The target is a thioesterase domain-containing protein from Corynebacterium: MKHSEIFEKFVAVSQTRPLNDEELQLINSHPQGLAGLIGLRFTHISADEIRSEVDVVPDHHQPWGVANGGLFCTITESTASVGSLILAGKPVVGVNNNTDFLKPVAEGTVTAVATPLYKGRRTQLWEVKISQGDVLLAASTLRTMVVQ

The starting design is a 65-residue minibinder: SDEADDDKLVILLFAFIMNSPSQEHVDKVLEVVENALESGKSIKDALELVSELADNPELADKYLQ

Folding the sequences together gives this model.
């Protein structure tokens, strides 16, 4: 089975329905790369919305004991990029990540919700909100572009 | 169903491809899975192989010998 065939089949499934719980467990089963390094897990994957969670731990902290703003940028990038892949049906790269850091967080689970704002011919624009319970911690827009 | 198991294998392989730092390891795992399916192994068996090989990168060489 070729990489391109696997890629196309994943997109086809995700465009027709949300991933079910067992499928989400599979997508989360072997975390690698930067998303894996920060402990990101997906909790919902569909063409209309991507949700993820991260447990904030000391390794995420800046020197003064709260999560580094870069954690929120990484969550935004990792979460919305999957959505862009599904919308575009092709590999994408991040072009601009604009994240406003609204409140600090030192521990516990934070939740990201990415929703599409715009799909152009080669570009996708996402809104990502990161919260802990009812408290909004960060708000961002992510612009992605299809790879060549 | 067989369709549901096919979707699971696709999703696991996609996650593995996107998360693996080694293109060489990805290529070996895909070859092991393809060989297993061609030899008559079930999709469920293939799912277990991918999981095992993701956790144990060196095992792919044993399957390819």
């Amino acid at each position: 089975m070729k990489h391109s065939e696997i890629f196309e089949k994943f997109v086809a499934v995700s465009q027709t329905r949300p991933l079910n719980d067992e499928e989400l467990q599979l997508i989360n089963s072997h975390p690698q790369g930067l998303a894996g390094l920060i402990g990101l897990r997906f909790t919902h994957i569909s063409a209309d919305e991507i949700r993820s969670e991260v447990d904030v731990v000391p390794d995420h902290h800046q020197p003064w004991g709260v999560a580094n703003g870069g954690l929120f940028c990484t969550i935004t990038e990792s979460t919305a990029s999957v959505g862009s892949l599904i919308l575009a049906g092709k590999p994408v790269v991040g072009v601009n990540n604009n994240t406003d850091f609204l409140k600090p967080v030192a521990e516990g689970t934070v939740t990201a919700v990415a929703t599409p704002l715009y799909k152009g011919r080669r570009t996708q624009l996402w809104e990502v909100k990161i919260s802990q319970g009812d408290v909004l911690l960060a708000a961002s827009t992510l612009r992605t572009m299809v790879v060549q | 169903s067989d369709e549901a198991d096919d979707d699971k294998l696709v999703i696991l392989l996609f996650a593995f491809i996107m998360n693996s730092p080694s293109q060489e390891h990805v290529d070996k795992v895909l070859e092991v899975v393809e060989n297993a399916l061609e030899s008559g192994k079930s999709i469920k068996d293939a799912l277990e192989l991918v999981s095992e090989l993701a956790d144990n990168p060196e095992l792919a060489d044993k399957y390819l010998q």

The site is mostly helical, with a nonpolar center formed by target I6, F7, F10, L19, I27 and L85. Around it lie target M1 and H3, the charged R17, E22 and E23, and a loop bearing H30 and Q32. The binder lays its first helix across the center, while its second helix meets the target's N-terminal end.

All structures and binding changes here are computed predictions, not observations. Each variant mutates the best binder so far, called the baseline.

## Variant 1

What follows from L to A at position 13, S to D at 51 and K to E at 62? Binder L13 rests on target I6, S51 grazes target H30, and K62 has no steady partner.

The variant comes out far behind in the prediction. A13 still touches target I6, and D51 hydrogen-bonds to target H30. The new bond probably cannot repay the loss of leucine's bulk, though the added negative charge may also matter.

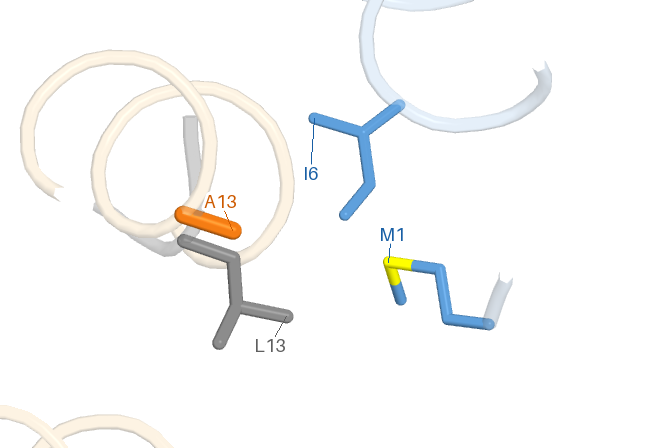
L to A at position 13 near target M1 and I6, with the old side chain gray, the new one orange and target residues blue. Here and below, any dashes link polar atoms that lie close in one sampled model; a bond that most other predictions lack is treated as absent in the text.

## Variant 2

Binder K8 lies on target L26 and forms a salt bridge with E22, while binder F14 nestles among target F7, F10, I27 and L85. Loop residue S20 brushes target Q32. How do K to A at position 8, F to M at 14 and S to N at 20 fare?

Predicted affinity decreases sharply, and no reliable placement emerges. Alanine cannot form the salt bridge, and flexible methionine probably fills the nonpolar center less well than a ring.

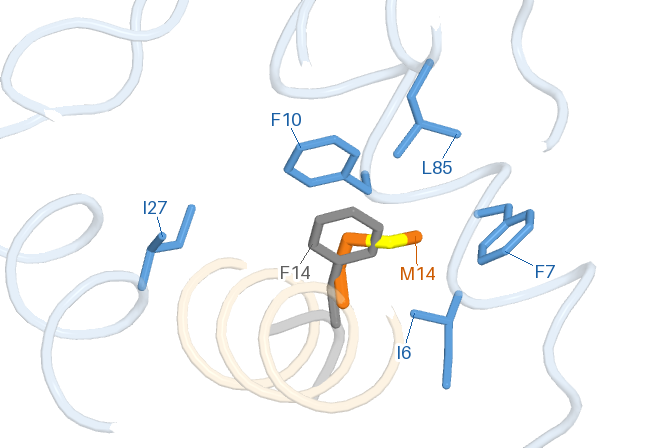
F to M at position 14 among target F7, F10, I27 and L85.

## Variant 3

What about D to E at position 6, I to T at 11 and A to S at 15? Binder D6 has no lasting contact, I11 presses on target L19, E23 and I27, and A15 also meets that I27.

The set is predicted to be very harmful, leaving the bound arrangement uncertain. A likely cause is that two hydroxyls would have to shed water against a largely nonpolar surface.

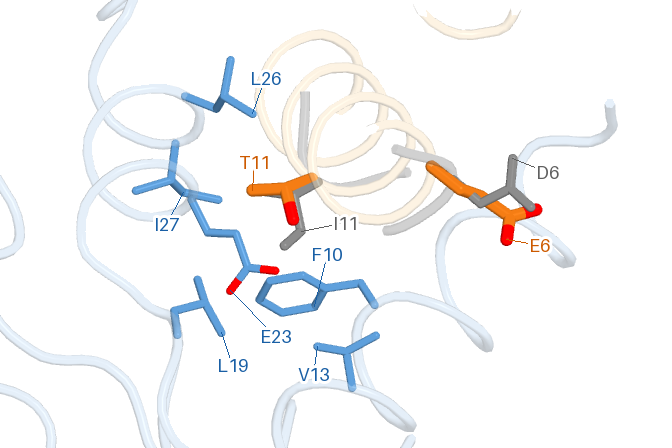
I to T at position 11 and D to E at 6, overlaid on the baseline pose near target L19, E23 and I27.

## Variant 4

Along the first helix, V10 touches target K9 and F10, L13 target I6, and I17 target H3 and I6. What comes of V to M at position 10, L to Y at 13 and I to R at 17?

This is a much poorer predicted binder, with no dependable pose. Three larger side chains, one of them charged, may crowd the surface around target I6.

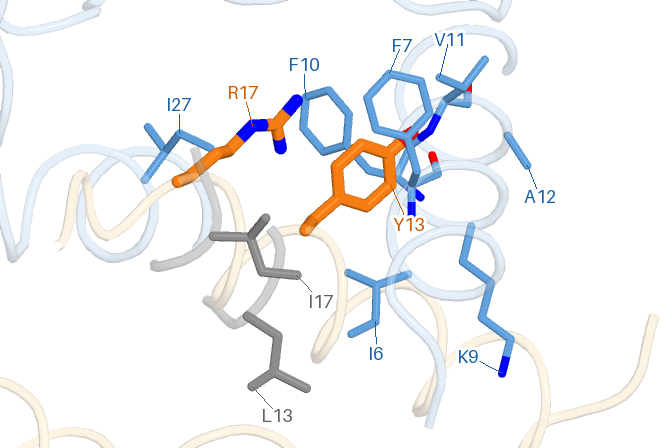
I to R at position 17 and L to Y at 13, overlaid on the baseline pose near target I6, F7 and F10.

## Variant 5

How does the design respond to I to Q at position 17, Q to R at 23 and D to R at 27? Binder I17 covers target H3 and I6, Q23 hydrogen-bonds to that histidine, and D27 skims it.

By the score, the variant is far inferior. Q17 hydrogen-bonds to target H3 but leaves I6, and neither arginine finds a steady partner. Target M1 gains contact with binder V10 but loses its bond to E34. Uncovering target I6 plausibly contributes to the loss.

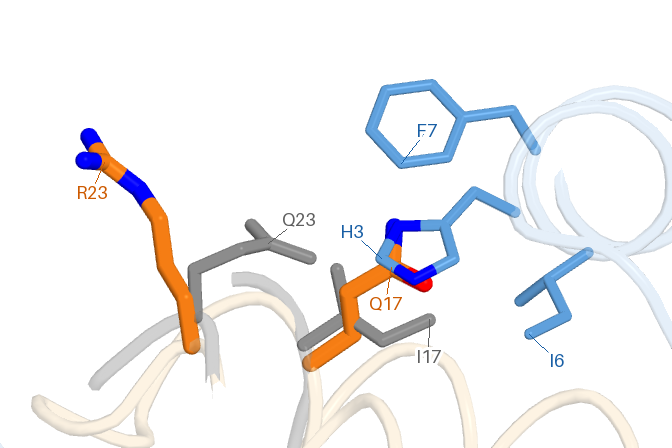
I to Q at position 17 and Q to R at 23 beside target H3, I6 and F7.

## Variant 6

Binder V10 sits on target K9 and F10, F14 fills the nonpolar center, and N19 touches target Q32. What is the effect of V to I at position 10, F to Y at 14 and N to S at 19?

The variant comes out ahead in the prediction and becomes the baseline. I10 and Y14 keep their predecessors' partners, and S19 reaches target H30 as well as Q32. Binder D7, I11 and M18 gain contacts with target V13, F10 and Q32 respectively, while binder A54 and D55 release target H30. The first helix may be seated more snugly, but no single mutation can take the credit.

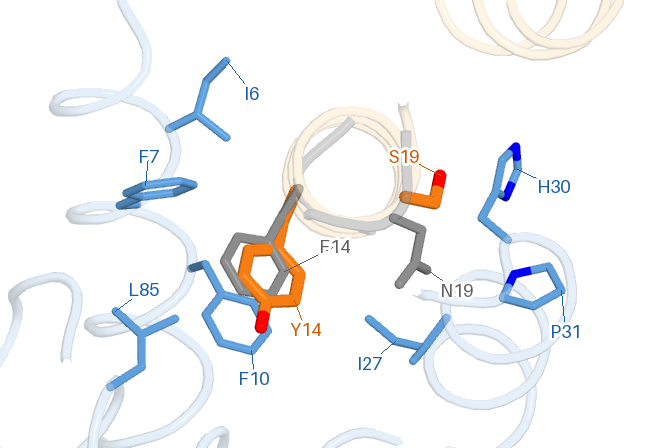
F to Y at position 14 and N to S at 19 with target F7, F10, I27 and H30.

## Variant 7

What happens with D to H at position 7, I to M at 11 and E to D at 34? Binder D7 touches target V13 and pairs with R17, I11 lies against target F10, L19, E23 and I27, and E34 hydrogen-bonds to the backbone of target M1.

Predicted affinity decreases greatly. Yet M11 adds target V13, D34 keeps the backbone bond, and H7 hydrogen-bonds to target R17. Giving up the salt bridge and isoleucine's rigid shape may outweigh the added contact.

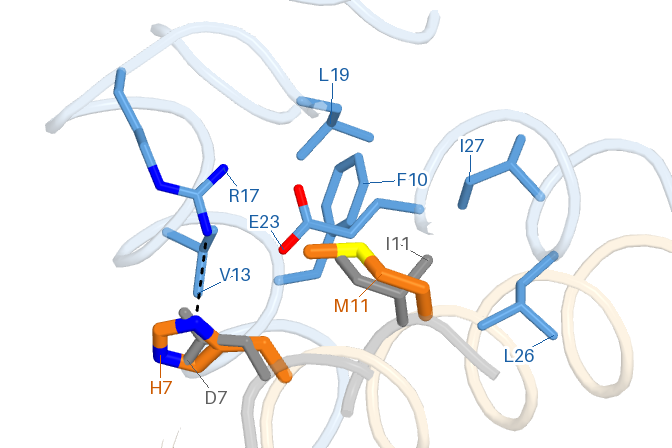
I to M at position 11 and D to H at 7 near target V13, R17, L19 and E23.

## Variant 8

Binder D7 pairs with target R17, L13 now touches target M1 and I6, and V26 leans on target H3. Where do D to E at position 7, L to V at 13 and V to T at 26 leave the design?

It falls far behind in the prediction and cannot be placed with confidence. Glutamate keeps the charge and valine stays nonpolar, so altered reach may be responsible, or else threonine's polarity.

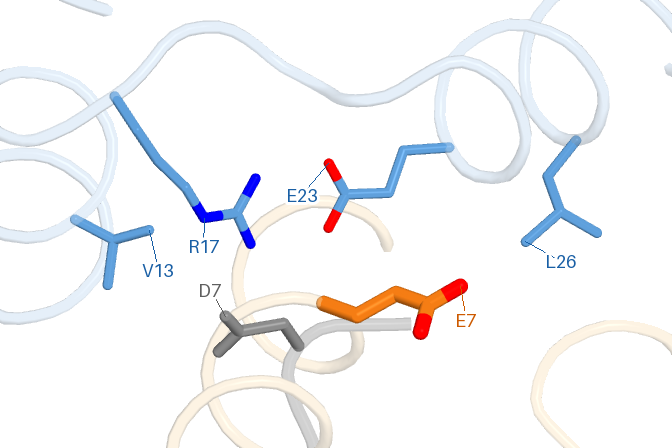
D to E at position 7 beside target V13, R17 and E23.

## Variant 9

What results from I to A at position 11, E to L at 34 and A to I at 54? Binder I11 spans the patch around target L19 and I27, E34 bonds to target M1, and A54 hardly reaches target H30.

These mutations are predicted to be strongly harmful, and the pose is unresolved. Alanine probably leaves a hollow in the interface, and leucine's side chain cannot hydrogen-bond.

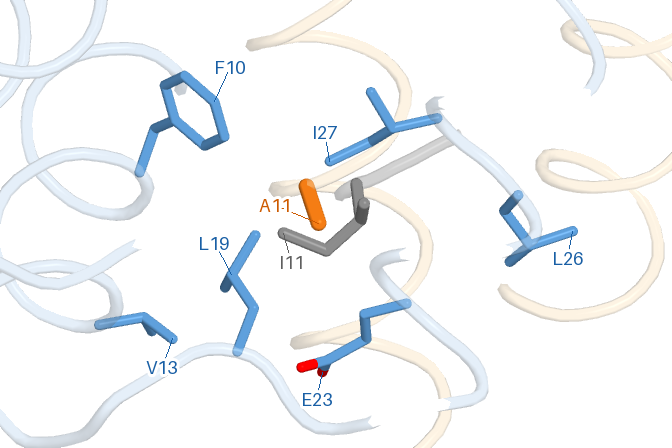
I to A at position 11 near target F10, L19, E23 and I27.

## Variant 10

Binder Y14 occupies the nonpolar center, Q23 bonds to target H3, and loop residue N56 has no steady partner. What do Y to F at position 14, Q to E at 23 and N to D at 56 do?

Together they are predicted to be harmless but bring no gain, so the baseline stands. F14 keeps the same neighbors, while E23 only grazes target H3. Neither the hydroxyl nor that hydrogen bond seems essential here, although opposing effects could cancel.

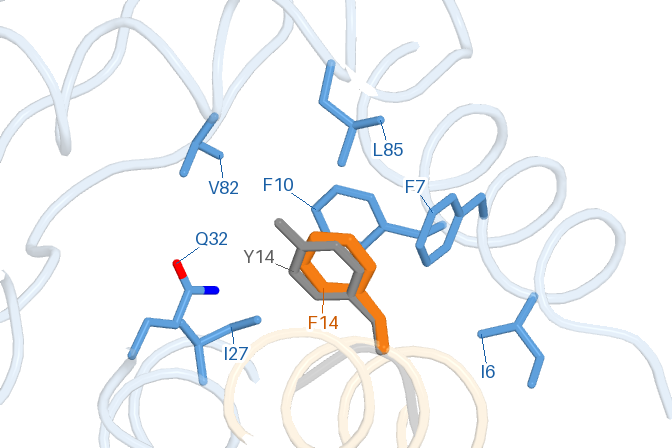
Y to F at position 14 among target F7, F10, I27 and L85.

## Variant 11

How do I to V at position 10, S to D at 19 and E to Q at 34 turn out? Binder I10 contacts target K9 and F10, S19 target H30 and Q32, and E34 the backbone of target M1.

The result is a far poorer predicted binder with no settled position on the target. Valine allows a pose in the starting design, so suspicion falls more on the new charge beside the target loop or the lost charge at 34.

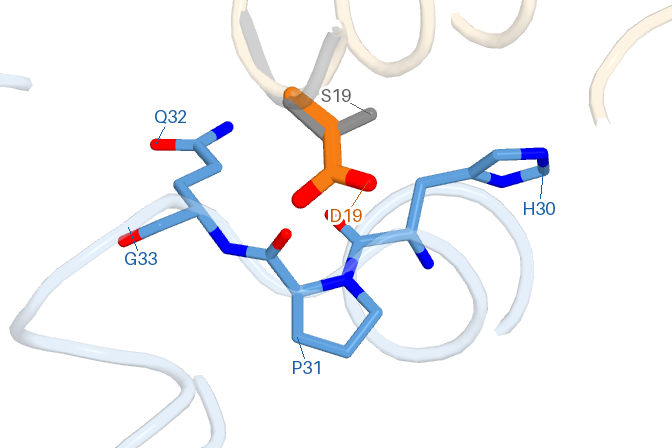
S to D at position 19, overlaid on the baseline pose near target H30, P31 and Q32.

## Variant 12

Binder L13 and L30 both cover target M1 and I6, and Y14 lies among target F7, F10, I27 and L85. What follows from L to E at position 13, Y to N at 14 and L to K at 30?

Predicted affinity decreases steeply, and no trustworthy complex forms. Charged and polar groups replace much of the binder's oily face, probably removing the drive to bury it.

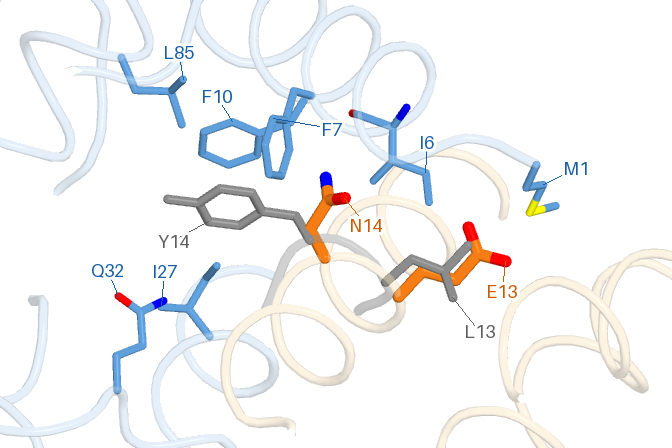
Y to N at position 14 and L to E at 13, overlaid on the baseline pose near target M1, I6, F7 and F10.

## Variant 13

With the same residues and partners, what about L to I at position 13, Y to F at 14 and L to F at 30?

This variant is also far inferior by the score, its placement doubtful. Since F14 is tolerated in variant 10, the likelier trouble is shape near target M1 and I6: different branching at 13 or a bulky ring at 30.

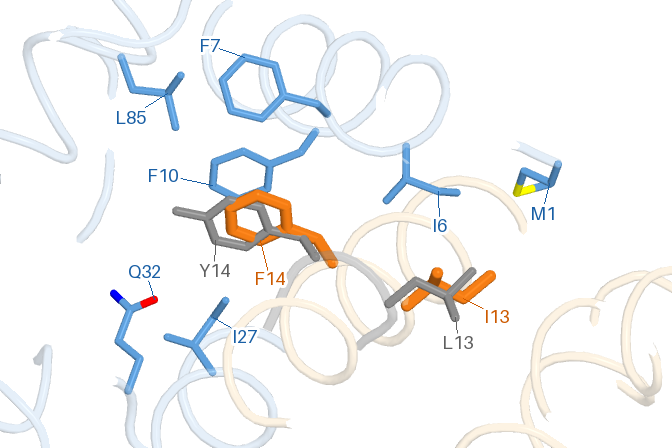
Y to F at position 14 and L to I at 13 with target M1, I6, F7 and F10.

## Variant 14

On the second helix, L30 touches target M1 and I6, V33 has no regular target contact, and E34 bonds to the backbone of target M1. How do L to I at position 30, V to A at 33 and E to D at 34 fare?

They are predicted to be helpful, and all three enter the baseline. I30 and D34 keep the same partners and A33 still has none, so the contacts do not explain the gain. A closer fit to the target's N-terminus is one possibility.

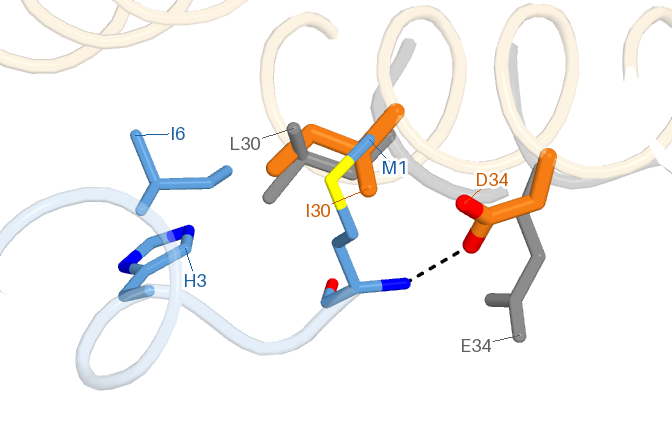
L to I at position 30 and E to D at 34 beside target M1, H3 and I6.

## Variant 15

What comes of D to N at position 7, K to M at 8 and I to E at 17? Binder D7 and K8 form salt bridges with target R17 and E22 respectively, and I17 touches target H3, I6 and F7.

The variant comes out behind in the prediction. N7 makes only glancing contact, and M8 lies along target E22, E23 and L26. Binder E17 and D27 hydrogen-bond to target H3, but E17 abandons target I6 and F7. The new bonds apparently cannot replace both salt bridges and that nonpolar packing.

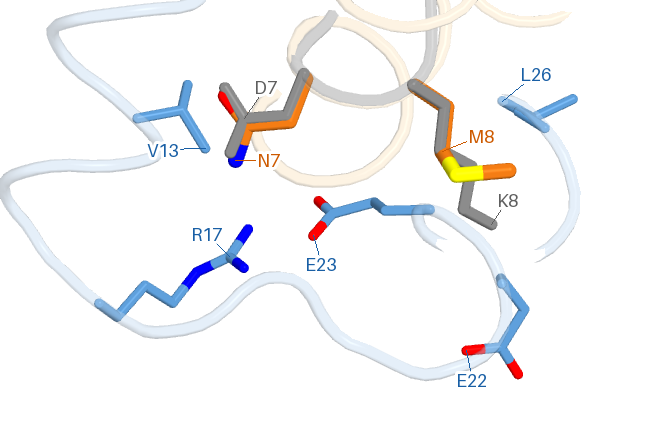
K to M at position 8 and D to N at 7 near target R17, E22, E23 and L26.

## Variant 16

Binder I10 rests on target K9 and F10, Y14 in the nonpolar center, and S19 on target H30. What is the effect of I to N at position 10, Y to F at 14 and S to A at 19?

A large decrease in predicted affinity follows, with no clear pose. Asparagine is a plausible culprit, since its amide poorly suits the ring of target F10 and the hydrocarbon stem of K9.

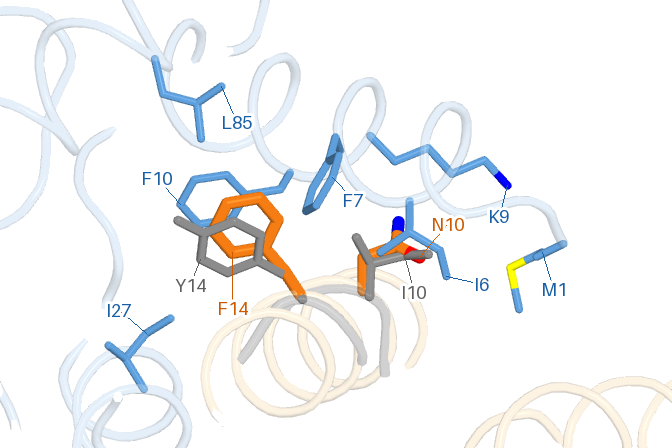
Y to F at position 14 and I to N at 10, overlaid on the baseline pose near target F7, K9 and F10.

## Variant 17

What happens with D to S at position 2, Y to F at 14 and S to A at 39? Only Y14 steadily contacts the target, at F7, F10, I27 and L85.

The variant is a poorer predicted binder. F14 retains those partners, while target H3 switches its hydrogen bond from binder Q23 to D27. The contacts offer no clear cause. Given variant 10, the two distant mutations may matter as much as the missing hydroxyl.

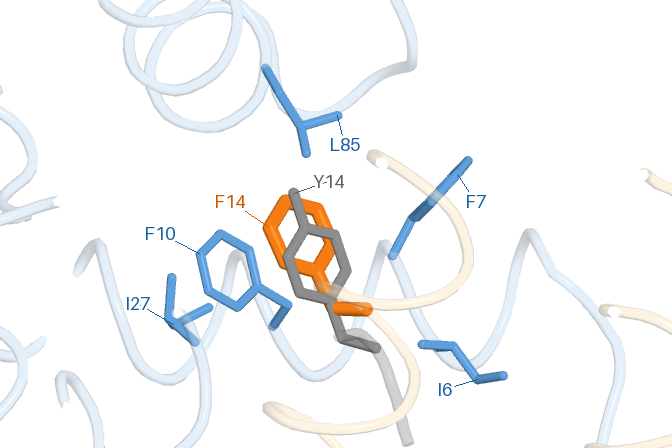
Y to F at position 14 with target I6, F7, F10, I27 and L85.

## Variant 18

Binder L13 and I30 share target M1 and I6, and S19 meets target H30. Where do L to V at position 13, S to G at 19 and I to V at 30 lead?

The combination is predicted to be very harmful, and no convincing arrangement is found. Two shorter side chains may leave target I6 poorly covered, and glycine may loosen the end of the first helix.

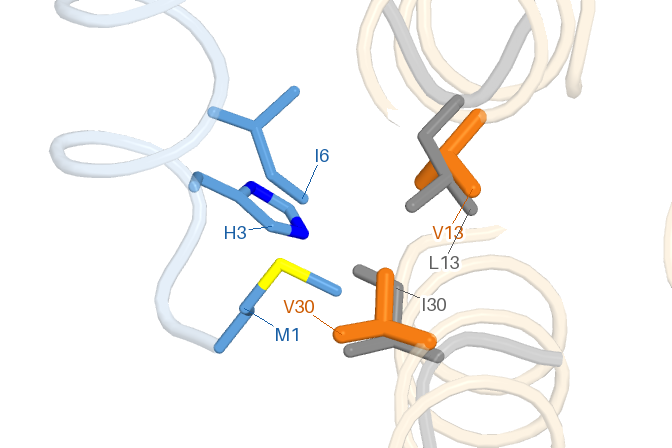
I to V at position 30 and L to V at 13, overlaid on the baseline pose near target M1, H3 and I6.

## The final design and what the target favors

Variant 14 is the best overall: SDEADDDKLIILLYAFIMSSPSQEHVDKVIEVADNALESGKSIKDALELVSELADNPELADKYLQ

It carries I10, Y14 and S19 from variant 6, plus I30, A33 and D34. It comes out far ahead of the start in the prediction, with a confidently modelled interface.

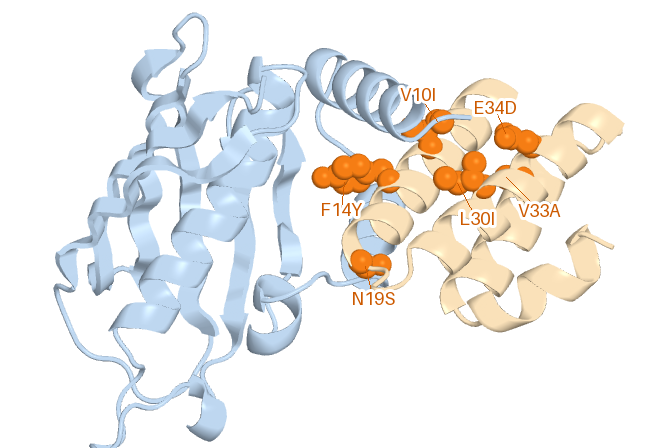
The final complex, with the target pale blue, the binder pale orange and side chains that differ from the start as orange spheres.

The predictions favor a closely fitted nonpolar face on the binder's first helix. An aromatic ring at 14 meets target F7, F10, I27 and L85, with tyrosine in the best design and phenylalanine sometimes tolerated. Isoleucines at 10 and 11 flank target F10, and A15 rests on target I27. Binder L13, I17 and the second helix's I30 cover target I6.

At the rim, the predictions favor binder D7 and K8 opposite target R17 and E22, serine at 19 beside target H30, and an acidic residue at 34 for the backbone of target M1. Because the mutations come in groups, each preference is an inference. The patterns to avoid are shrinking the nonpolar side chains, making them polar or much bulkier, and trading salt bridges or nonpolar packing for hydrogen bonds at the edge.